How does a helix grip a protein surface that mixes charged side chains with small hydrophobic patches? The target here, an SRPBCC domain-containing protein from Bacteroidota, poses that problem: its strands and neighbouring loops set arginine, histidine and aspartate among isoleucine, leucine and valine. The binder is a helical minibinder of 93 residues.

Target sequence: MKPEKDINKIGLTKDSGYQVGARKTYAVSIEEAWDFLVSERGLNLWLGTINPEVIKVKKTFETAEAAQGKMTVFSPYSHLRMKWQPAGWQHNSTLQIRVIPSKGKTTISVHQDHLLNSAQREEMKAHWQQVLEMFKKELPC

Starting binder: SPLTRAERLEIIRILRAMYERALAELAAQLNPDMDPDERQRIERAYYKLAGLAEEAISEIRQGDKDGAREVVEEMKRDFPDEPEAGELLRRLQ

Co-folded model of the target and the binder:
């Protein structure tokens, strides 16, 4: 008689490093949220001063503020994944941003991994809280 | 040595199944009364696994076998209990 198998939760090791997450729900469509997020104006709020046309999957890019990045996954109207070295940093973090349907509204969900220490985590926490609040002022309703 | 078409398709099938399972398991664990910090911890874990699987698929489709292997090595390191990572690494030798 075989025992019933446990449903195991995903086992992310605690050696995975420092991370931050943030989310906010807006009264807009997926299309509106996504188009703003990846527009020049949206990028200027969260990534830096950059022409969206220079961002290509597998290509490194640099903002006017000297932040560096590399888009590794770009799935329009769903999510993006990229390597991101904010200005003044000496290493890449990994960033994922998703737009998620939420009862007729849209949630923008941010997760950033590969932070080196608690100081970087607090810096990014403040950054994403501010960004998501600024998105509230910019997105149409 | 480059992967054949059949090898690429089988690797992508495994990775897509991992991606879909991660998202389905995430959805099963979330509820509206959940503590926000617990929700964030769970979302981080599942979105990290799903993101790695999808990035590996992207590397395979672009013909970058070494890039795919690096992604799966991170997957195995961060998710040591995930059974498919070892099998994927063998296929990506």
């Amino acid at each position: 008689m075989k025992p019933e198998k446990d449903i195991n939760k995903i086992g992310l090791t605690k050696d995975s490093g420092y991370q931050v997450g943030a989310r906010k729900t807006y009264a807009v469509s997926i299309e509106e949220a996504w188009d703003f997020l990846v527009s020049e104006r949206g990028l200027n709020l969260w990534l830096g001063t950059i022409n969206p046309e220079v961002i290509k999957v597998k290509k490194t890019f640099e903002t006017a503020e000297a932040a560096q990045g590399k888009m590794t996954v770009f799935s329009p109207y769903s999510h993006l994944r990229m390597k991101w070295q904010p200005a003044g940093w000496q290493h890449n973090s990994t960033l994922q941003i998703r737009v998620i349907p939420s009862k007729g509204k849209t949630t923008i969900s941010v997760h950033q991994d590969h932070l080196l220490n608690s100081a970087q985590r607090e810096e990014m926490k403040a950054h994403w809280q501010q960004v998501l609040e600024m998105f509230k002022k910019e997105l149409p309703c | 040595s480059p992967l054949t078409r059949a090898e690429r398709l089988e690797i992508i099938r495994i990775l897509r199944a991992m991606y879909e399972r991660a998202l389905a398991e995430l959805a099963a664990q979330l509820n509206p009364d959940m503590d926000p910090d617990e929700r964030q911890r769970i979302e981080r874990a599942y979105y990290k696994l799903a993101g790695l699987a999808e990035e590996a698929i992207s590397e395979i489709r672009q013909g970058d076998k070494d890039g795919a292997r690096e992604v799966v090595e991170e997957m195995k390191r961060d998710f040591p209990d995930e059974p498919e990572a070892g099998e994927l690494l063998r296929r990506l030798q």

Nothing here is measured; all structures and effects come from a structure prediction model. Each variant is built on the reference, the best design so far, and compared with it. Substitutions are always in the binder, and target residues are labelled as such.

The first variant is Y46→V + L52→Q, both on helix 2, the main contact helix. Y46 rests on target I10, while L52 grazes target R81. The predicted hold on the target is looser. Valine hardly reaches target I10, glutamine remains marginal, and binder D78 and F79 lose contacts with target T13 and L12, respectively. Reduced packing may unsettle this target loop.

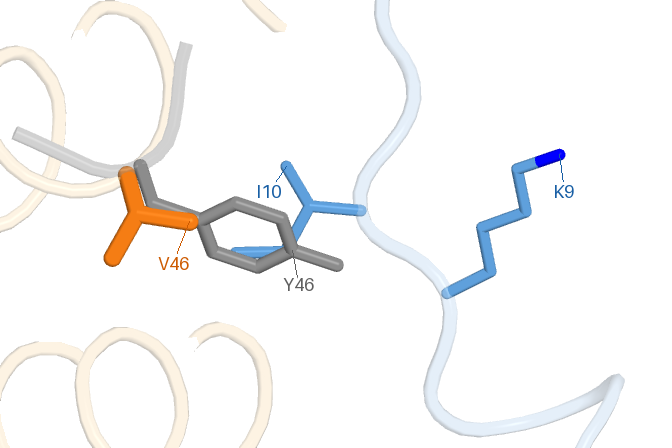
Y46→V beside target K9 and I10, with the old side chain gray, the new one orange and target residues blue. The close-ups each come from a single predicted structure, whose polar contacts are dashed; the discussion ignores those that don't recur across predictions.

Y46→M + Y47→H replaces the tyrosine on target I10 and its neighbour, which lies against target R98 and H111 and makes a backbone hydrogen bond to target Q96. Relative to the reference, the modelled association is much weaker. No reliable binding geometry emerges, so contacts cannot tell us which substitution is responsible.

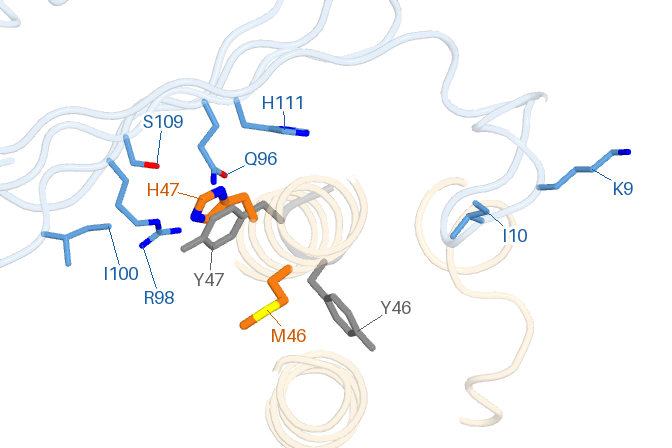
Y46→M + Y47→H near target I10, Q96, R98 and H111.

Y46→F + E55→M + D64→A alters the contact with target I10 and two salt bridges, E55 to target R81 and loop residue D64 to target K58. When you make these substitutions, predicted affinity falls sharply. The binder cannot be placed with confidence, plausibly because two positive target residues lose acidic partners.

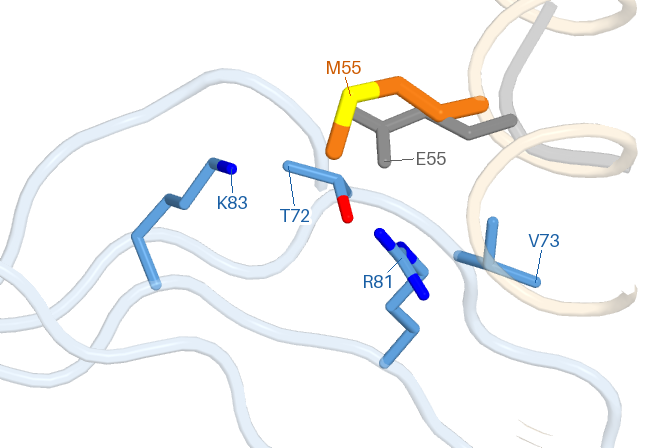
E55→M, laid onto the reference pose, near target T72, V73 and R81.

In A45→I + K48→Y + E54→N, the original alanine meets target L12, the lysine skims several residues including target D113, and the glutamate touches target V73 and hydrogen-bonds to target H79. For this variant, computed affinity drops steeply. I45 meets target I7 instead, Y48 finds no firm contact, and N54 keeps the hydrogen bond but loses its packing. Added bulk or lost charge could each contribute.

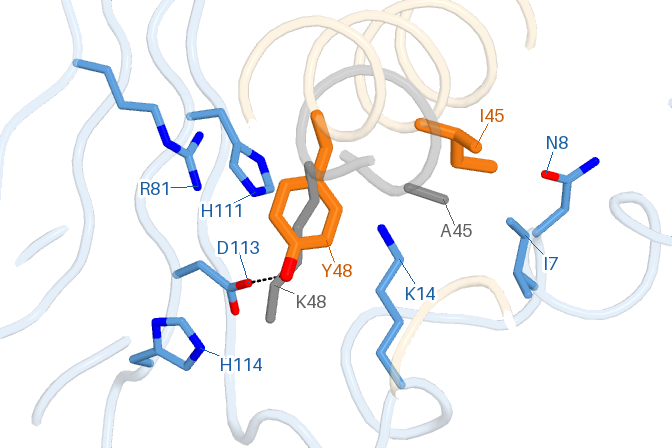
A45→I + K48→Y among target I7, R81, H111 and D113.

E25→Q + A45→I + Y46→R changes a helix 1 residue with no lasting target contact and the pair resting on target L12 and I10. This binder is expected to bind far more loosely. Its placement is uncertain, though arginine seems a poor chemical match for the isoleucine opposite.

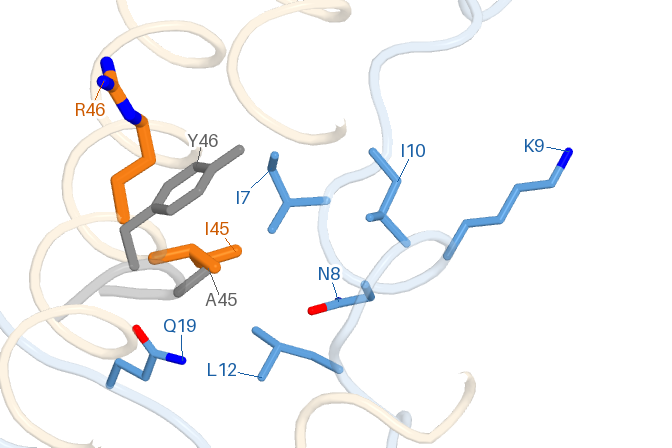
A45→I + Y46→R beside target K9, I10 and L12.

E43→L + E54→Q neutralizes two helix 2 acids, one salt-bridged to target R23, the other against target V73 and H79. The predicted effect is a much looser hold. There is no dependable pose to inspect, but the lost charges may matter on this arginine-bearing surface.

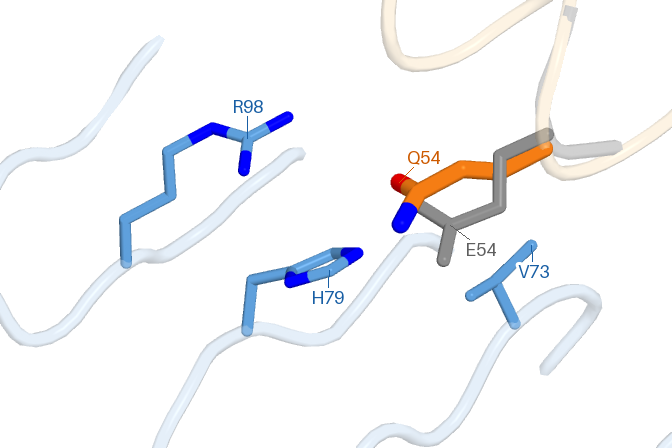
E54→Q, laid onto the reference pose, near target V73, H79 and R98.

R44→H + Y47→F is again made on the starting design. R44 touches target Q19 and pairs with target D113, while Y47 lies on target R98 and H111. Compared with the reference, the modelled association strengthens, and both substitutions carry forward. H44 nestles against target Q19, H111 and D113. F47 keeps the backbone bond to target Q96 and contacts target R98 and I100, while binder L52 settles on target R81. Closer packing may outweigh the lost salt bridge, though neither substitution is tested alone.

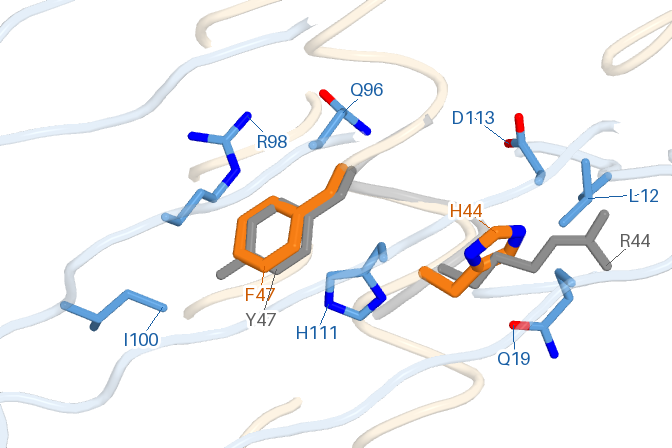
R44→H + Y47→F among target Q19, R98, I100, H111 and D113.

H44→Q + Y46→F + D78→W changes that histidine, the tyrosine on target I10, and a helix 3 aspartate that touches target L12 and S16 and bonds backbone to backbone with target T13. When you introduce them, predicted affinity falls. Q44 retains only target H111, F46 disengages, W78 retains only target S16, and binder P80 leaves target T13. Thinner contact with both strands and loop probably explains the decline.

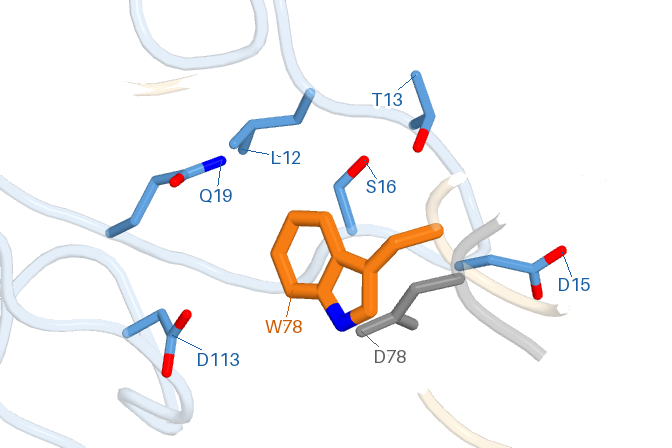
D78→W near target L12, T13 and S16.

In L9→R + Q40→M + S58→N, L9 on helix 1 has no stable target partner. On helix 2, Q40 hydrogen-bonds to target Q19 and covers target G21, and S58 brushes target V57 and T72. Computed affinity for this variant rises, making it the reference. M40 stretches along target G21, A22 and R23, N58 hydrogen-bonds to the backbone of target T72, and binder H44 gains a hydrogen bond to target H111. R9 stays clear. Flexible methionine plausibly suits the flat strand patch, while asparagine reaches farther than serine.

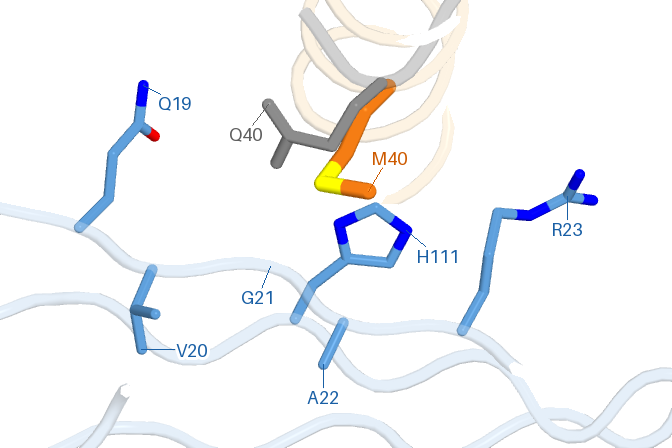
Q40→M along target Q19, G21, A22 and R23.

Y19→K + E54→D + G67→S spans all three helices. Y19 grazes target H79, E54 engages target V73 and H79, and G67 has no settled contact. This binder is predicted to bind more tightly and becomes the reference. D54 keeps the charge, the contact with target V73 and the hydrogen bond to target H79. K19 has no steady partner, and S67 only brushes target K58. These contacts do not explain the gain.

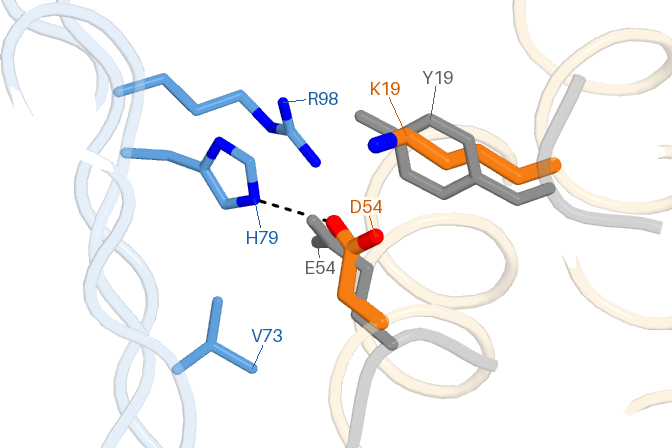
Y19→K + E54→D near target V73, H79 and R98.

Y46→F + F47→S changes the rings lying on target I10 and on target R98 and I100. The modelled hold becomes far looser. F46 still meets target I10, but S47 preserves only the backbone bond. Binder H44 trades target Q19 for target G21, and binder L49 leaves target I10. Serine is probably too small to replace the ring's packing.

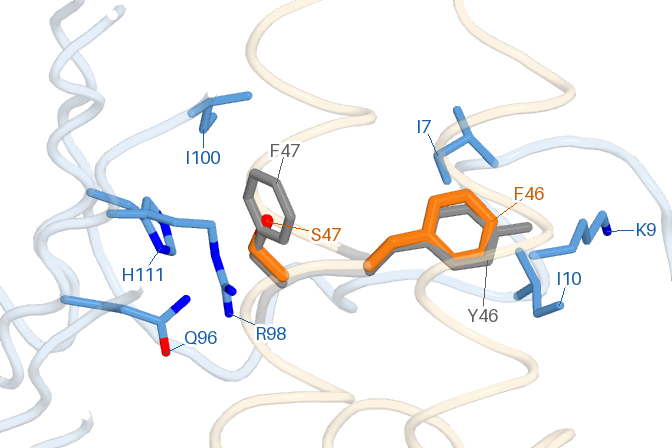
Y46→F + F47→S near target I10, Q96, R98 and I100.

Consider K48→P + D78→A + F79→W. K48 now forms a salt bridge with target D113, D78 engages target L12 and T13, and loop residue F79 covers target I10 and L12. Against the reference, the predicted association weakens greatly. The binder shifts, losing the salt bridge and the bond to target T13, and W79 lands on target P3 and I7. Proline may also distort helix 2, since it cannot donate a backbone hydrogen bond.

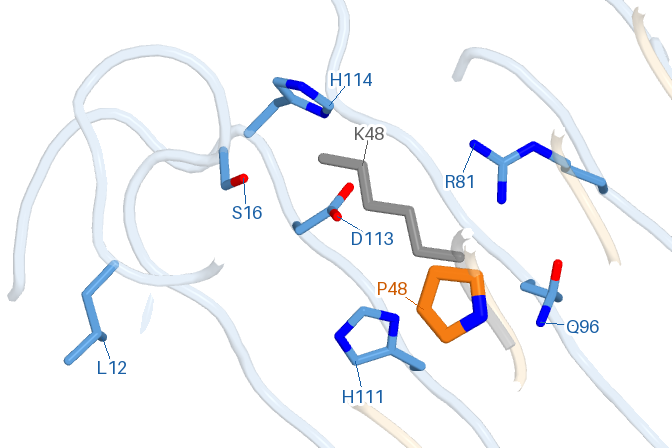
K48→P near target R81, Q96, H111 and D113.

M40→Y + A50→V + R77→H replaces the methionine along target G21 to R23 and two residues that skim target R98 and T13, respectively. When you put these in, expected affinity falls. Y40 contacts target V20, G21 and H111 and hydrogen-bonds to the backbone of target G21, V50 stays peripheral, and H77 meets target D15. The new contacts may not repay the loss of target A22 and R23.

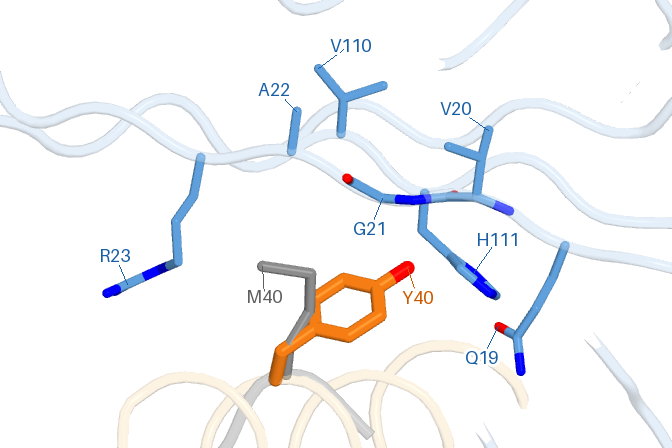
M40→Y beside target V20, G21, A22, R23 and H111.

R39→A + F47→M + L52→K removes a positive charge near target R23, the ring on target R98 and I100, and the leucine on target R81. For this variant, predicted affinity drops sharply. A39 has no lasting contact, M47 keeps only target R98, and K52 brings like charge close to target R81. Packing on target I10 and L12 also thins. The lost ring and new repulsion likely outweigh any relief at position 39.

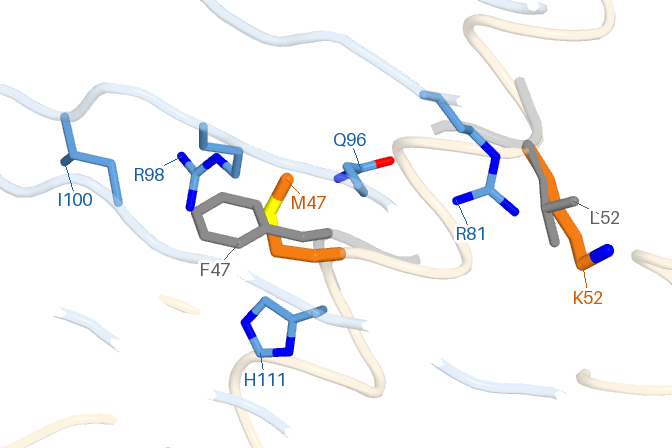
F47→M + L52→K near target R81, Q96, R98 and I100.

In R41→Y + A50→F + F79→L, R41 on helix 2 lacks a steady partner, A50 grazes target R98, and F79 covers target I10 and L12. This binder is computed to bind more loosely. It shifts, and all three new side chains make only glancing contact. Binder E74 gains a salt bridge to target R81, but binder L49 and D78 lose their grip on the target loop, which F79 may help to position.

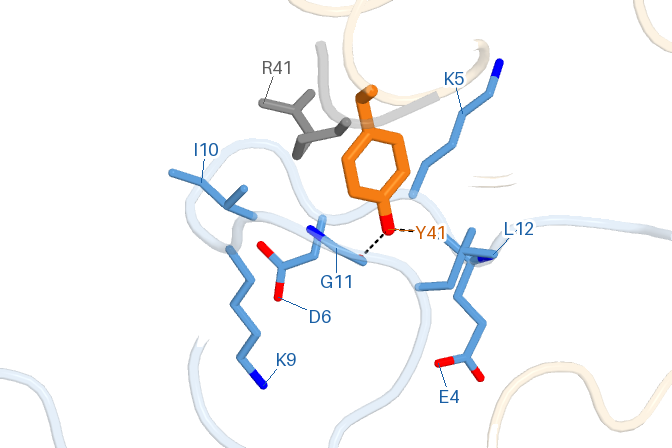
R41→Y near target K5, I10 and L12.

Y46→F + F47→E + G51→Y alters the rings on target I10, R98 and I100, plus a glycine lightly touching target V73, R81, Q96 and R98. The predicted hold is far looser, and no trustworthy pose results. Glutamate probably cannot replace the ring's packing, and tyrosine may not fit where glycine faces the strands.

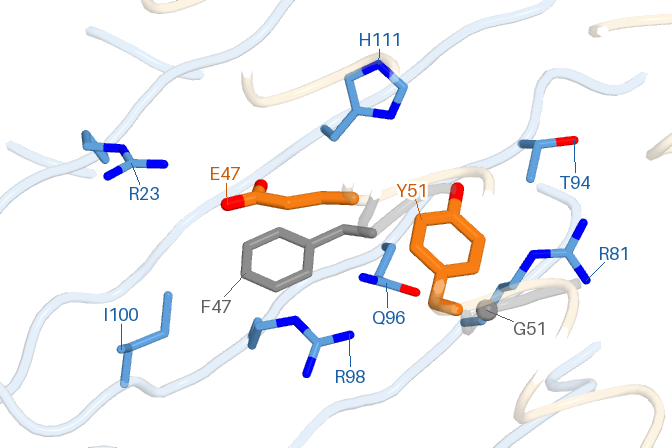
F47→E + G51→Y among target R81, Q96, R98 and I100.

The best design overall carries L9→R + Y19→K + Q40→M + R44→H + Y47→F + E54→D + S58→N + G67→S. It is predicted to bind far better than the start, with a confidently modelled interface.

Final binder: SPLTRAERREIIRILRAMKERALAELAAQLNPDMDPDERMRIEHAYFKLAGLADEAINEIRQGDKDSAREVVEEMKRDFPDEPEAGELLRRLQ

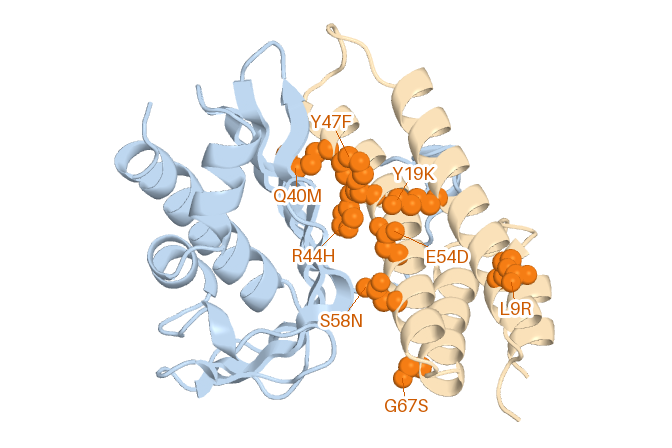
The final complex, with the target pale blue, the binder pale orange and side chains that differ from the start as orange spheres.

The predictions favor a binder whose helix 2 lies closely along the target's strands: methionine at 40 over target G21 to R23, histidine at 44 among target Q19, H111 and D113, phenylalanine at 47 on target R98 and I100, and asparagine at 58 reaching the backbone of target T72. They also favor aspartate at 54 beside target H79, lysine at 48 opposite target D113, and acids at 43, 55, 59 and 64 facing target R23, R81 and K58. The target loop from I10 to T13 is held by binder A45, Y46, L49, F79 and P80, with a backbone bond from D78.

The models disfavor variants that neutralize the interface acids, replace Y46 or F79, lose the six-membered ring at 47, enlarge positions 45 or 51, put proline in helix 2, or set lysine against target R81. Because every variant combines substitutions, these preferences are inferences about each position.